The target is the transcription antitermination protein NusB from Verrucomicrobiota.

Its sequence is: MGKRREGREAAVQYLFSCDMHSEAQESQLETFWTLHTAKAGTRQYAETLIKGVLQHQTAIDEHIRGCLVNFSFERLSTVDRNVLRMAVHELLHCPEVPAPVVLNEAIEVAKALSAGESGSFVNGVLDRLAKKLRPNEPRHSRPAPAPNQDSEPGEAHQIQNRE

The starting minibinder is: QSLMDLYRLFFKSAYGVVFYYFIESNPKAKRELARLVEEKGIEGISEEDFDRVLDLVEEELERMSRRQGIGSLREIFKEVLREVKRELRAQ

Co-folded model of the target and the binder:
């Protein structure tokens, strides 16, 4: 796993913890790193994302609210909320990262850190965010995620299995 | 094995990072968990032992679960412990 993916995962882990405790600050980053083993490049990449999100969080959250349809910001899972925050920060402030990459990375990080499925909802919000925040970039629908396991037997459709 | 060893294993999960902050905010819970790790090792901590530690922070766990719309943060932390123990046995 590359330092950028690992850095994104660590950033969301930290931001998640901040959100759960309401008062985490940049001053707690050193404690995080004493327990989260990461190479220097991974740590530096993560800190850039963390600091960017925390510095601009109000504006980032307003962008997310503007792209939710029939769903309140406060009902987002804490993983999804912080994945979306990181993605908005990248869309706004990291022009060197193409929007399709931002979106793909966000989905993969959400899957890696979620206790359950979150891919299709987050993908729809991310597509709207990319259109709004990067209107002049060639827009591609992200490739549909490979079906993880159409081993979902008991429930999804009239035929298959699920469950 | 030490409490820091347990925390490093928990830090592989986002909820494990949250667990760290709950334990560190309560000196009695921290002392009890440290004692369990020292006396029994991480694999030796039963879910009943872990529940007794979580009882010391129960009010905060329930408040946070309701505020964040999470069904049970206690059960989530027990699942993290199960995963940590599975990982240790695989070594």
């Amino acid at each position: 796993m590359g330092k950028r993916r690992e850095g994104r995962e660590a950033a969301v882990q930290y931001l998640f913890s901040c959100d759960m405790h309401s008062e985490a600050q940049e001053s707690q980053l050193e404690t995080f790193w004493t327990l989260h083993t990461a190479k220097a490049g991974t740590r530096q990449y993560a800190e850039t994302l963390i600091k960017g999100v925390l510095q601009h969080q109000t504006a980032i959250d307003e962008h997310i609210r503007g792209c939710l349809v029939n769903f309140s910001f406060e009902r987002l899972s804490t993983v999804d909320r912080n994945v979306l925050r990181m993605a908005v920060h990248e869309l706004l402030h990291c022009p060197e990262v193409p929007a399709p990459v931002v979106l793909n990375e966000a989905i993969e990080v959400a899957k890696a850190l979620s206790a359950g499925e979150s891919g299709s909802f987050v993908n729809g919000v991310l597509d709207r965010l990319a259109k709004k925040l990067r209107p002049n970039e060639p827009r591609h629908s992200r490739p549909a995620p490979a079906p993880n396991q159409d081993s979902e037997p008991g429930e999804a459709h009239q035929i298959q299995n699920r469950e | 094995q030490s409490l820091m060893d347990l925390y490093r294993l928990f830090f592989k999960s986002a909820y494990g990072v949250v667990f760290y902050y709950f334990i560190e905010s309560n000196p009695k819970a921290k002392r009890e968990l440290a004692r369990l790790v020292e006396e029994k090792g991480i694999e030796g901590i039963s879910e009943e032992d872990f529940d007794r530690v979580l009882d010391l922070v129960e009010e905060e766990l329930e408040r946070m679960s309701r505020r964040q719309g999470i069904g049970s943060l206690r059960e989530i932390f027990k699942e993290v412990l199960r995963e940590v123990k599975r990982e240790l046995r695989a070594q």

Every structure here is computed, and every effect on binding is a judgment from the modelled interface, not a measurement.

We begin with the binder replacement Y15→W, which is predicted to be neutral. The tyrosine, in helix 2, rests against the target's F16. Tryptophan keeps that contact and also reaches the target's M20, but the extra reach brings no evident advantage, so we keep the starting design.

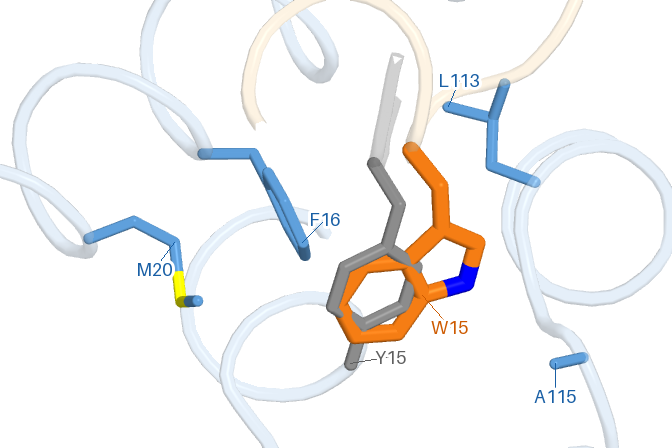
Y15→W beside target F16, M20, L113 and A115, with the old side chain gray, the new one orange and the target's residues blue. Throughout, dashed lines are the polar contacts of just the one model drawn; only those that persist from model to model count as bonds in the text.

The next step pairs S13→P, in the loop before helix 2, with Q68→L in helix 4, and is predicted to be deleterious. S13 only grazes the target's Q13, while Q68 lies against target M20 and hydrogen-bonds to target T78. The variant cannot be placed reliably on NusB. Leucine cannot make that hydrogen bond, and proline may strain the loop, so either could be responsible. Neither is kept.

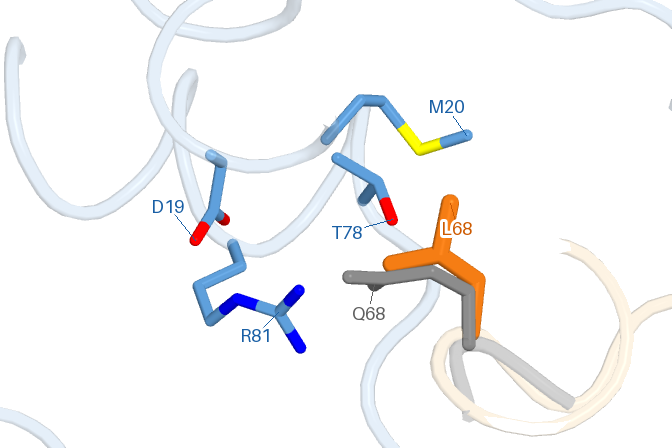
Q68→L near target D19, M20, T78 and R81, with the variant laid onto the earlier design's pose.

Now take F11→Y with S13→G. This pair is predicted to be deleterious too. F11, in helix 1, nestles against the target's F32, L35 and H36 and makes a backbone hydrogen bond to its Q13. With no dependable model of the new complex, we can only suppose that a hydroxyl fits poorly in that largely nonpolar patch, or that glycine loosens the loop. The starting design stands.

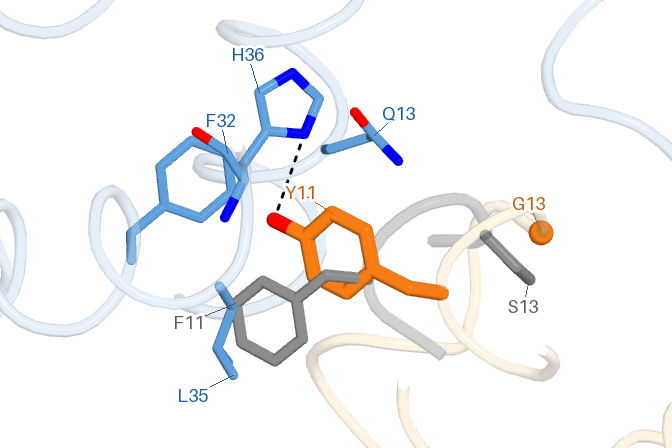
F11→Y and S13→G with target Q13, F32, L35 and H36.

In helix 2, V17→F and F22→I together are predicted to be strongly beneficial. Valine touches the target's S17 and F32; phenylalanine keeps both and extends to its Y14, Q28, T31 and L35. Position 22, meanwhile, gives up its packing against target H21. In the binder's loop, S13 gains a backbone hydrogen bond to target Q13, and A14 trades target F16 for L113. The likeliest reading is that the new ring fills space valine leaves empty, though this step does not separate the replacements. Both go into the best design so far.

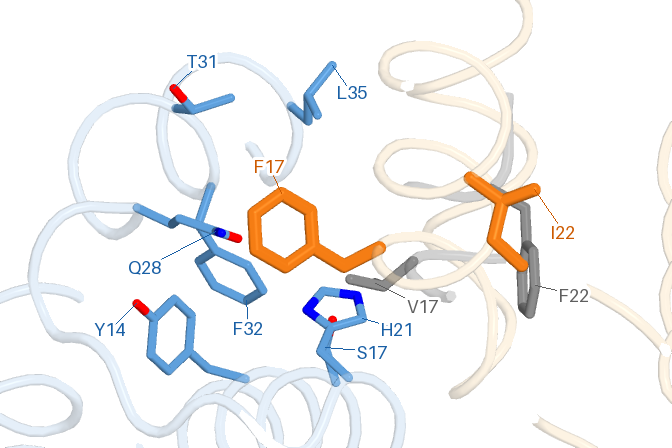
V17→F and F22→I among target Y14, S17, H21, Q28, T31, F32 and L35.

On that background come F11→Y, V18→M, Y20→F and Y21→D, a set predicted to be strongly deleterious. Beforehand, F11 occupies its nonpolar patch, V18 meets the target's F16, S17 and M20, Y20 covers its T31 and L35, and Y21 leans on its H21. Afterwards, the binder's position is uncertain. Putting a short, charged aspartate where a ring packs is one plausible cost among several, and the whole set is dropped.

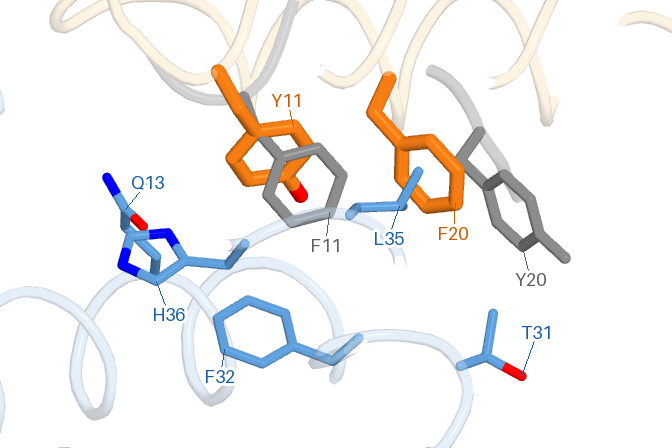
F11→Y and Y20→F with target Q13, T31, F32, L35 and H36.

What about Y15→S with F17→L? The combination is predicted to be strongly deleterious and is discarded. It removes both the ring lying on target F16 and the ring spanning the target's surface from Y14 to L35. No trustworthy bound arrangement emerges, perhaps because the smaller side chains leave too much of that surface uncovered.

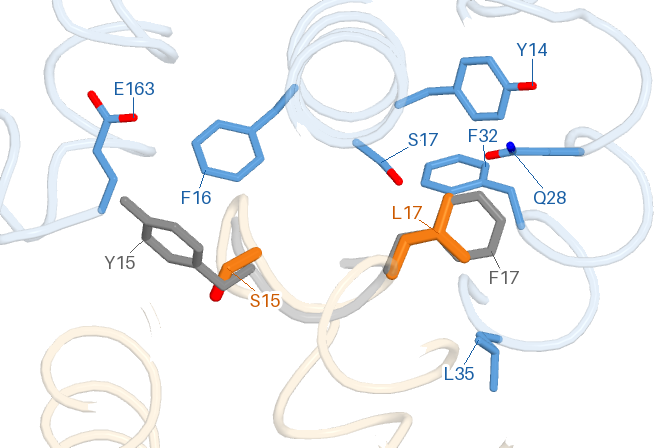
F17→L and Y15→S with target Y14, F16, S17, Q28, F32, L35 and E163.

Next is Y21→L alone, in helix 2, and it is predicted to be beneficial. In the best design so far, the tyrosine packs only against the target's H21. Leucine touches target S17, H21 and Q28 and adds a backbone hydrogen bond to that histidine. Nearby, Y15 picks up target M20, while A14 loses target L113 and V18 loses target F16. A more compact nonpolar side chain may let this part of the helix seat better. We carry L21 forward.

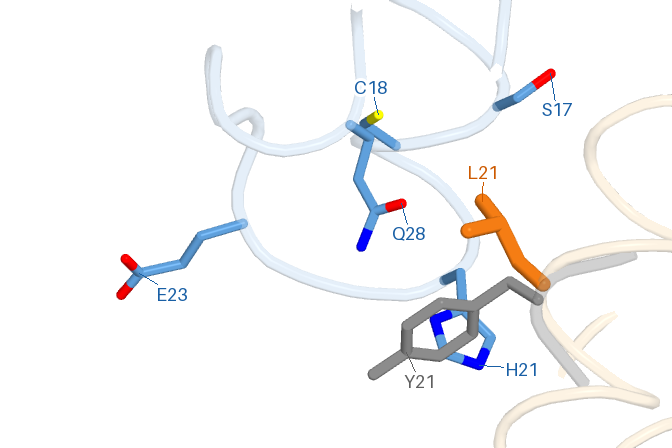
Y21→L beside target S17, C18, H21, E23 and Q28.

Over in helix 4, Q68→I is predicted to be strongly deleterious. Isoleucine still lies against the target's M20, but the hydrogen bond to its T78 is gone. The binder's R67 gains a salt bridge with target D19 while also coming close to the like charge of target R81. Because this replacement stands alone, it suggests that nonpolar packing is not enough here and that glutamine's polar tip matters. Q68 stays.

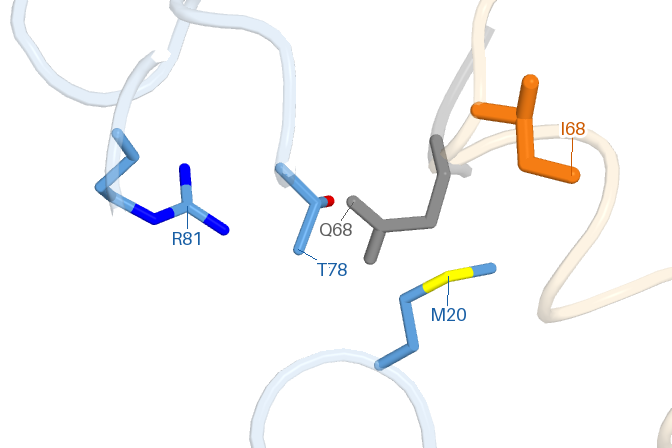
Q68→I with target M20, T78 and R81.

The following step combines F11→A, A14→L, F17→M and L21→Q, and is predicted to be strongly deleterious. It strips away the F11 and F17 rings, which both press on the target's F32 and L35, and puts a polar amide where leucine meets its H21. It also enlarges the loop residue next to target F16. The variant has no reliable placement, so lost nonpolar packing is only a likely explanation, and no single replacement can be blamed. None is retained.

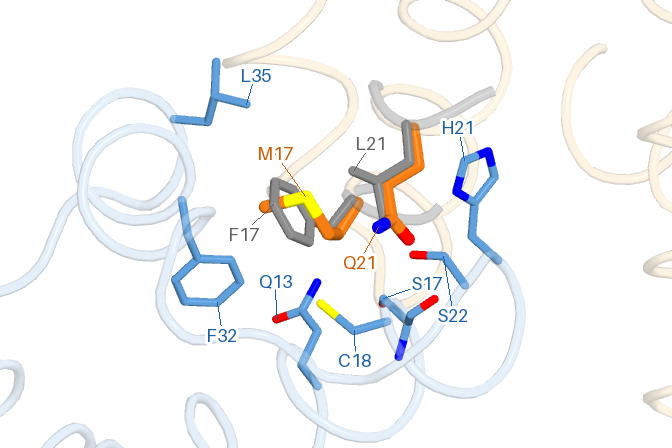
F17→M and L21→Q, laid onto the earlier design's pose, with target Q13, S17, C18, H21, S22, F32 and L35.

Now Y20→L comes with L21→Y, and their joint effect is predicted to be strongly deleterious. Leucine at 20 holds on to target L35 but loses T31. Tyrosine at 21 still touches the target's H21 and Q28, but gives up its S17 and the backbone hydrogen bond to the histidine. Undoing the earlier gain at 21 probably accounts for some of the drop, and the smaller residue at 20 may add to it. The best design so far is unchanged.

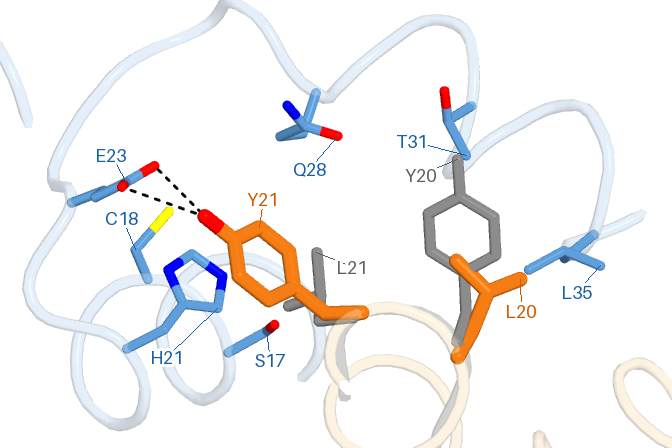
L21→Y and Y20→L with target S17, C18, H21, E23, Q28, T31 and L35.

Consider M4→I, F11→A, F17→E and Q68→E. Together they are predicted to be strongly deleterious. In helix 1, position 4 now only brushes target L35, and alanine at 11 no longer reaches target F32. Glutamate at 17 keeps just the target's S17 and F32, bringing a charge into largely nonpolar surroundings. Glutamate at 68 preserves the hydrogen bond to target T78 and adds a salt bridge with target R81, but any benefit seems swamped by the losses elsewhere. We set this variant aside.

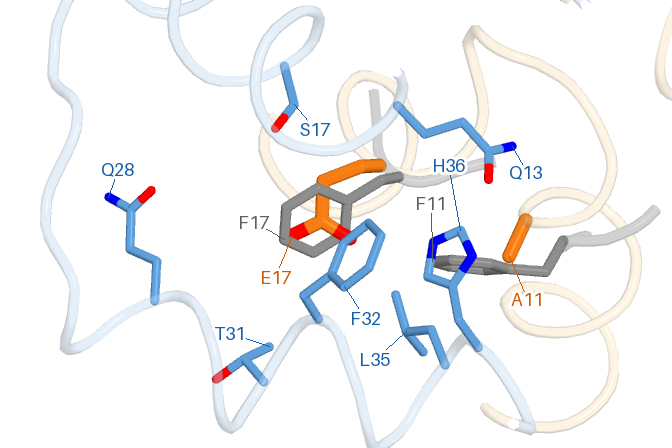
F17→E and F11→A among target Q13, S17, Q28, T31, F32, L35 and H36.

On its own, Y20→E is predicted to be strongly deleterious. Glutamate touches the target's L35 but not its T31, and the effect spreads: the binder's R8 and F17 both lose target L35, and R8 loses its hydrogen bond to the backbone of target T34. The tyrosine, which we keep, appears to support a cluster around that leucine in a way a carboxylate cannot.

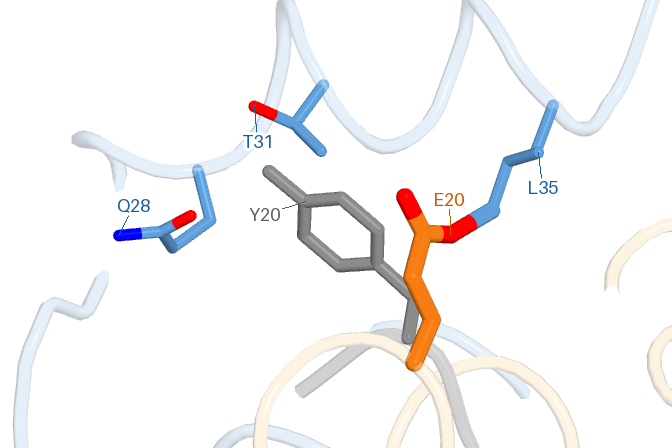
Y20→E beside target Q28, T31 and L35.

Then we have Q68→L with L73→W, predicted to be strongly deleterious. Both original residues, in helices 4 and 5, lie against the target's M20. Leucine again removes the group that hydrogen-bonds to target T78, and tryptophan may crowd the methionine, but the modelled complex is too uncertain to confirm either idea. The pair is dropped.

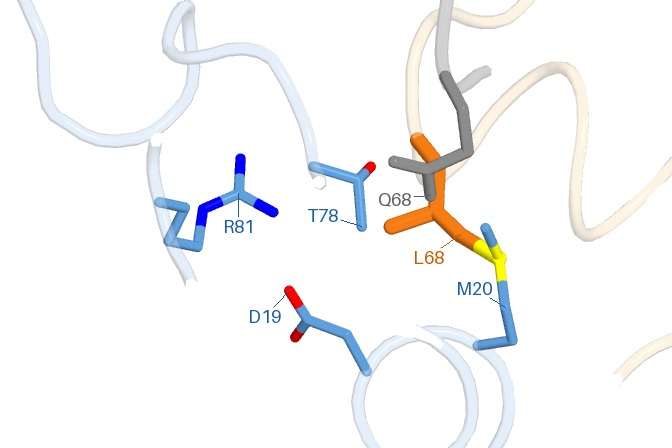
Q68→L with target D19, M20, T78 and R81.

Back in helix 2, Y20→I is predicted to be deleterious. Like leucine and glutamate at this position, isoleucine keeps target L35 and misses T31. The binder's R8 also slips off target L35, and L21 off target S17, although a few contacts form elsewhere. The penalty is smaller than with glutamate, which suggests that nonpolar character helps but does not substitute for the ring's reach. Y20 remains.

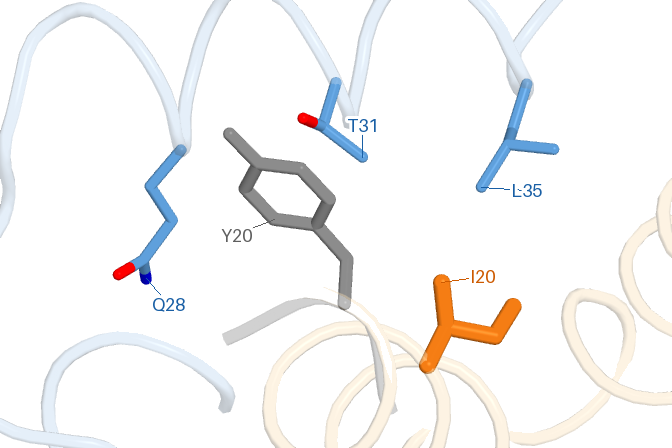
Y20→I beside target Q28, T31 and L35.

Now take M4→I, A14→L, I22→S and V80→I, a step predicted to be beneficial. Leucine at 14 extends from the loop to pack against the target's Q13, F16 and L113, where alanine packs only against F16. Serine at 22 hydrogen-bonds to target H21, which isoleucine hardly reaches. Position 4 loses target L35, and position 80, in helix 5, has no lasting contact before or after. Positions 14 and 22 are the plausible contributors, though neither is isolated; when A14→L appeared earlier, its companions may have masked any benefit. All four enter the best design so far.

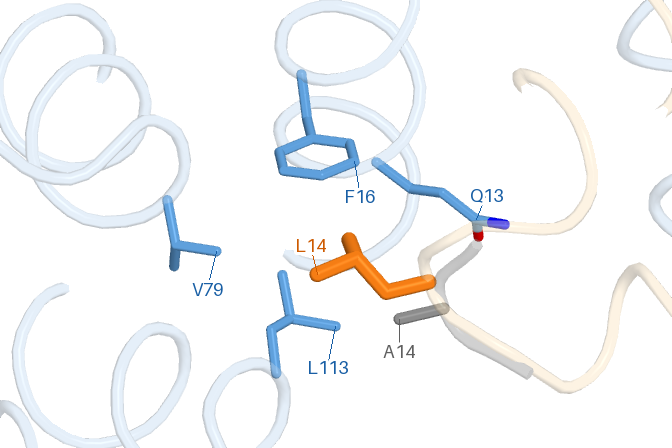
A14→L with target Q13, F16, V79 and L113.

From there, F17→I, L21→Y, S22→I and R63→E are predicted to be strongly deleterious as a group. Isoleucine at 17 touches only the target's Q13 and S17, leaving its Y14, Q28, F32 and L35. Position 22 loses the hydrogen bond to target H21, tyrosine at 21 gains one to target Q28, and position 63, in helix 4, makes no steady contact either way. Losing the ring at 17 is probably a major cost, though it is not tested alone. Nothing here is carried forward.

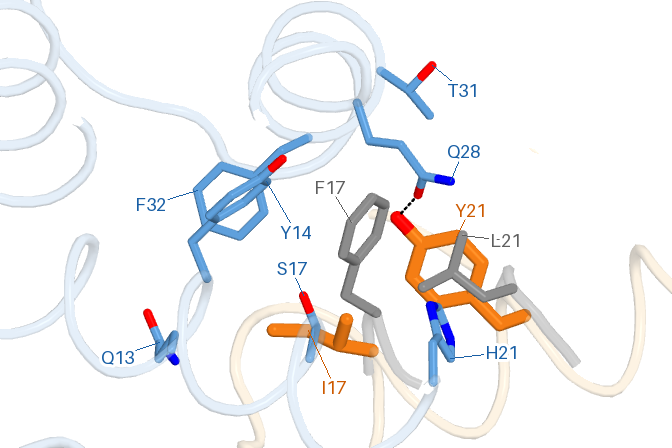
F17→I and L21→Y among target Q13, Y14, S17, H21, Q28, T31 and F32.

In helix 5, L73→F is predicted to be deleterious. Both side chains rest against the target's M20, and the one contact lost is elsewhere, the backbone hydrogen bond from binder S13 to target Q13. The bulkier ring may nudge the binder, but the local contacts do not explain the result. Leucine stays.

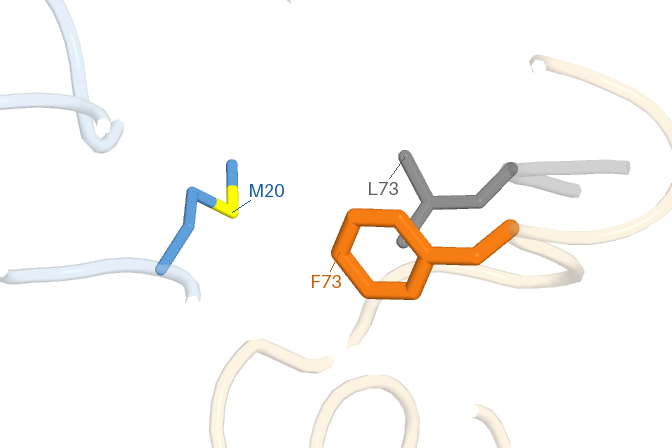
L73→F beside target M20.

The best design overall therefore carries M4→I, A14→L, V17→F, Y21→L, F22→S and V80→I. Its interface is confidently modelled and is predicted to be far better than the one we started with.

Its sequence is: QSLIDLYRLFFKSLYGFVFYLSIESNPKAKRELARLVEEKGIEGISEEDFDRVLDLVEEELERMSRRQGIGSLREIFKEILREVKRELRAQ

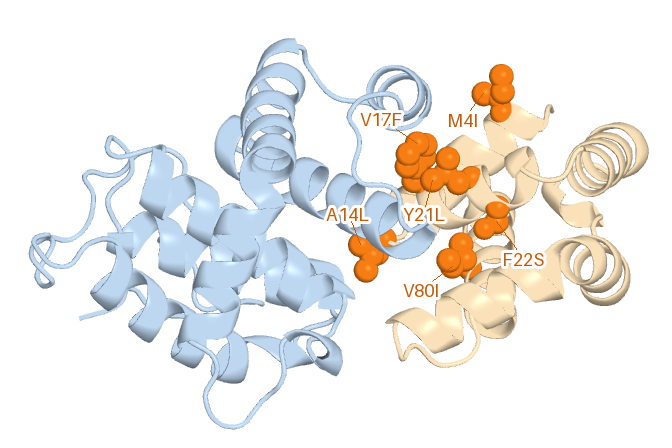
The whole final complex, with the target pale blue, the binder pale orange and the side chains that differ from the start as orange spheres.

So what does NusB want from a binder? Around the target's F32 and L35, the predictions favor aromatic side chains: phenylalanine at binder positions 11 and 17, and tyrosine at 20 reaching across to target T31, with the binder's Y7 and R8 alongside. The evidence is most direct at 20, since 11 and 17 only ever change in company.

Around the target's F16, the favored design uses leucine at 14, valine at 18 and an aromatic at 15, where tyrosine and tryptophan fare about equally. At the target's H21, the predictions prefer leucine to tyrosine at binder position 21, and possibly a small hydrogen-bonding residue at 22. The target's M20 is surrounded by the binder's nonpolar M64, I70 and L73, together with glutamine at 68, which in the final model also hydrogen-bonds to the target's T78, R81 and D19 backbone.

The predictions disfavor a charged or aliphatic residue at 20, a purely nonpolar one at 68, a bulky ring at 73, and combinations that remove the rings at 11 or 17. Proline or glycine at 13 and tyrosine at 11 also appear only in unfavorable combinations. Overall, they favor nonpolar side chains sized to each patch, with polar groups kept where the target offers a hydrogen bond.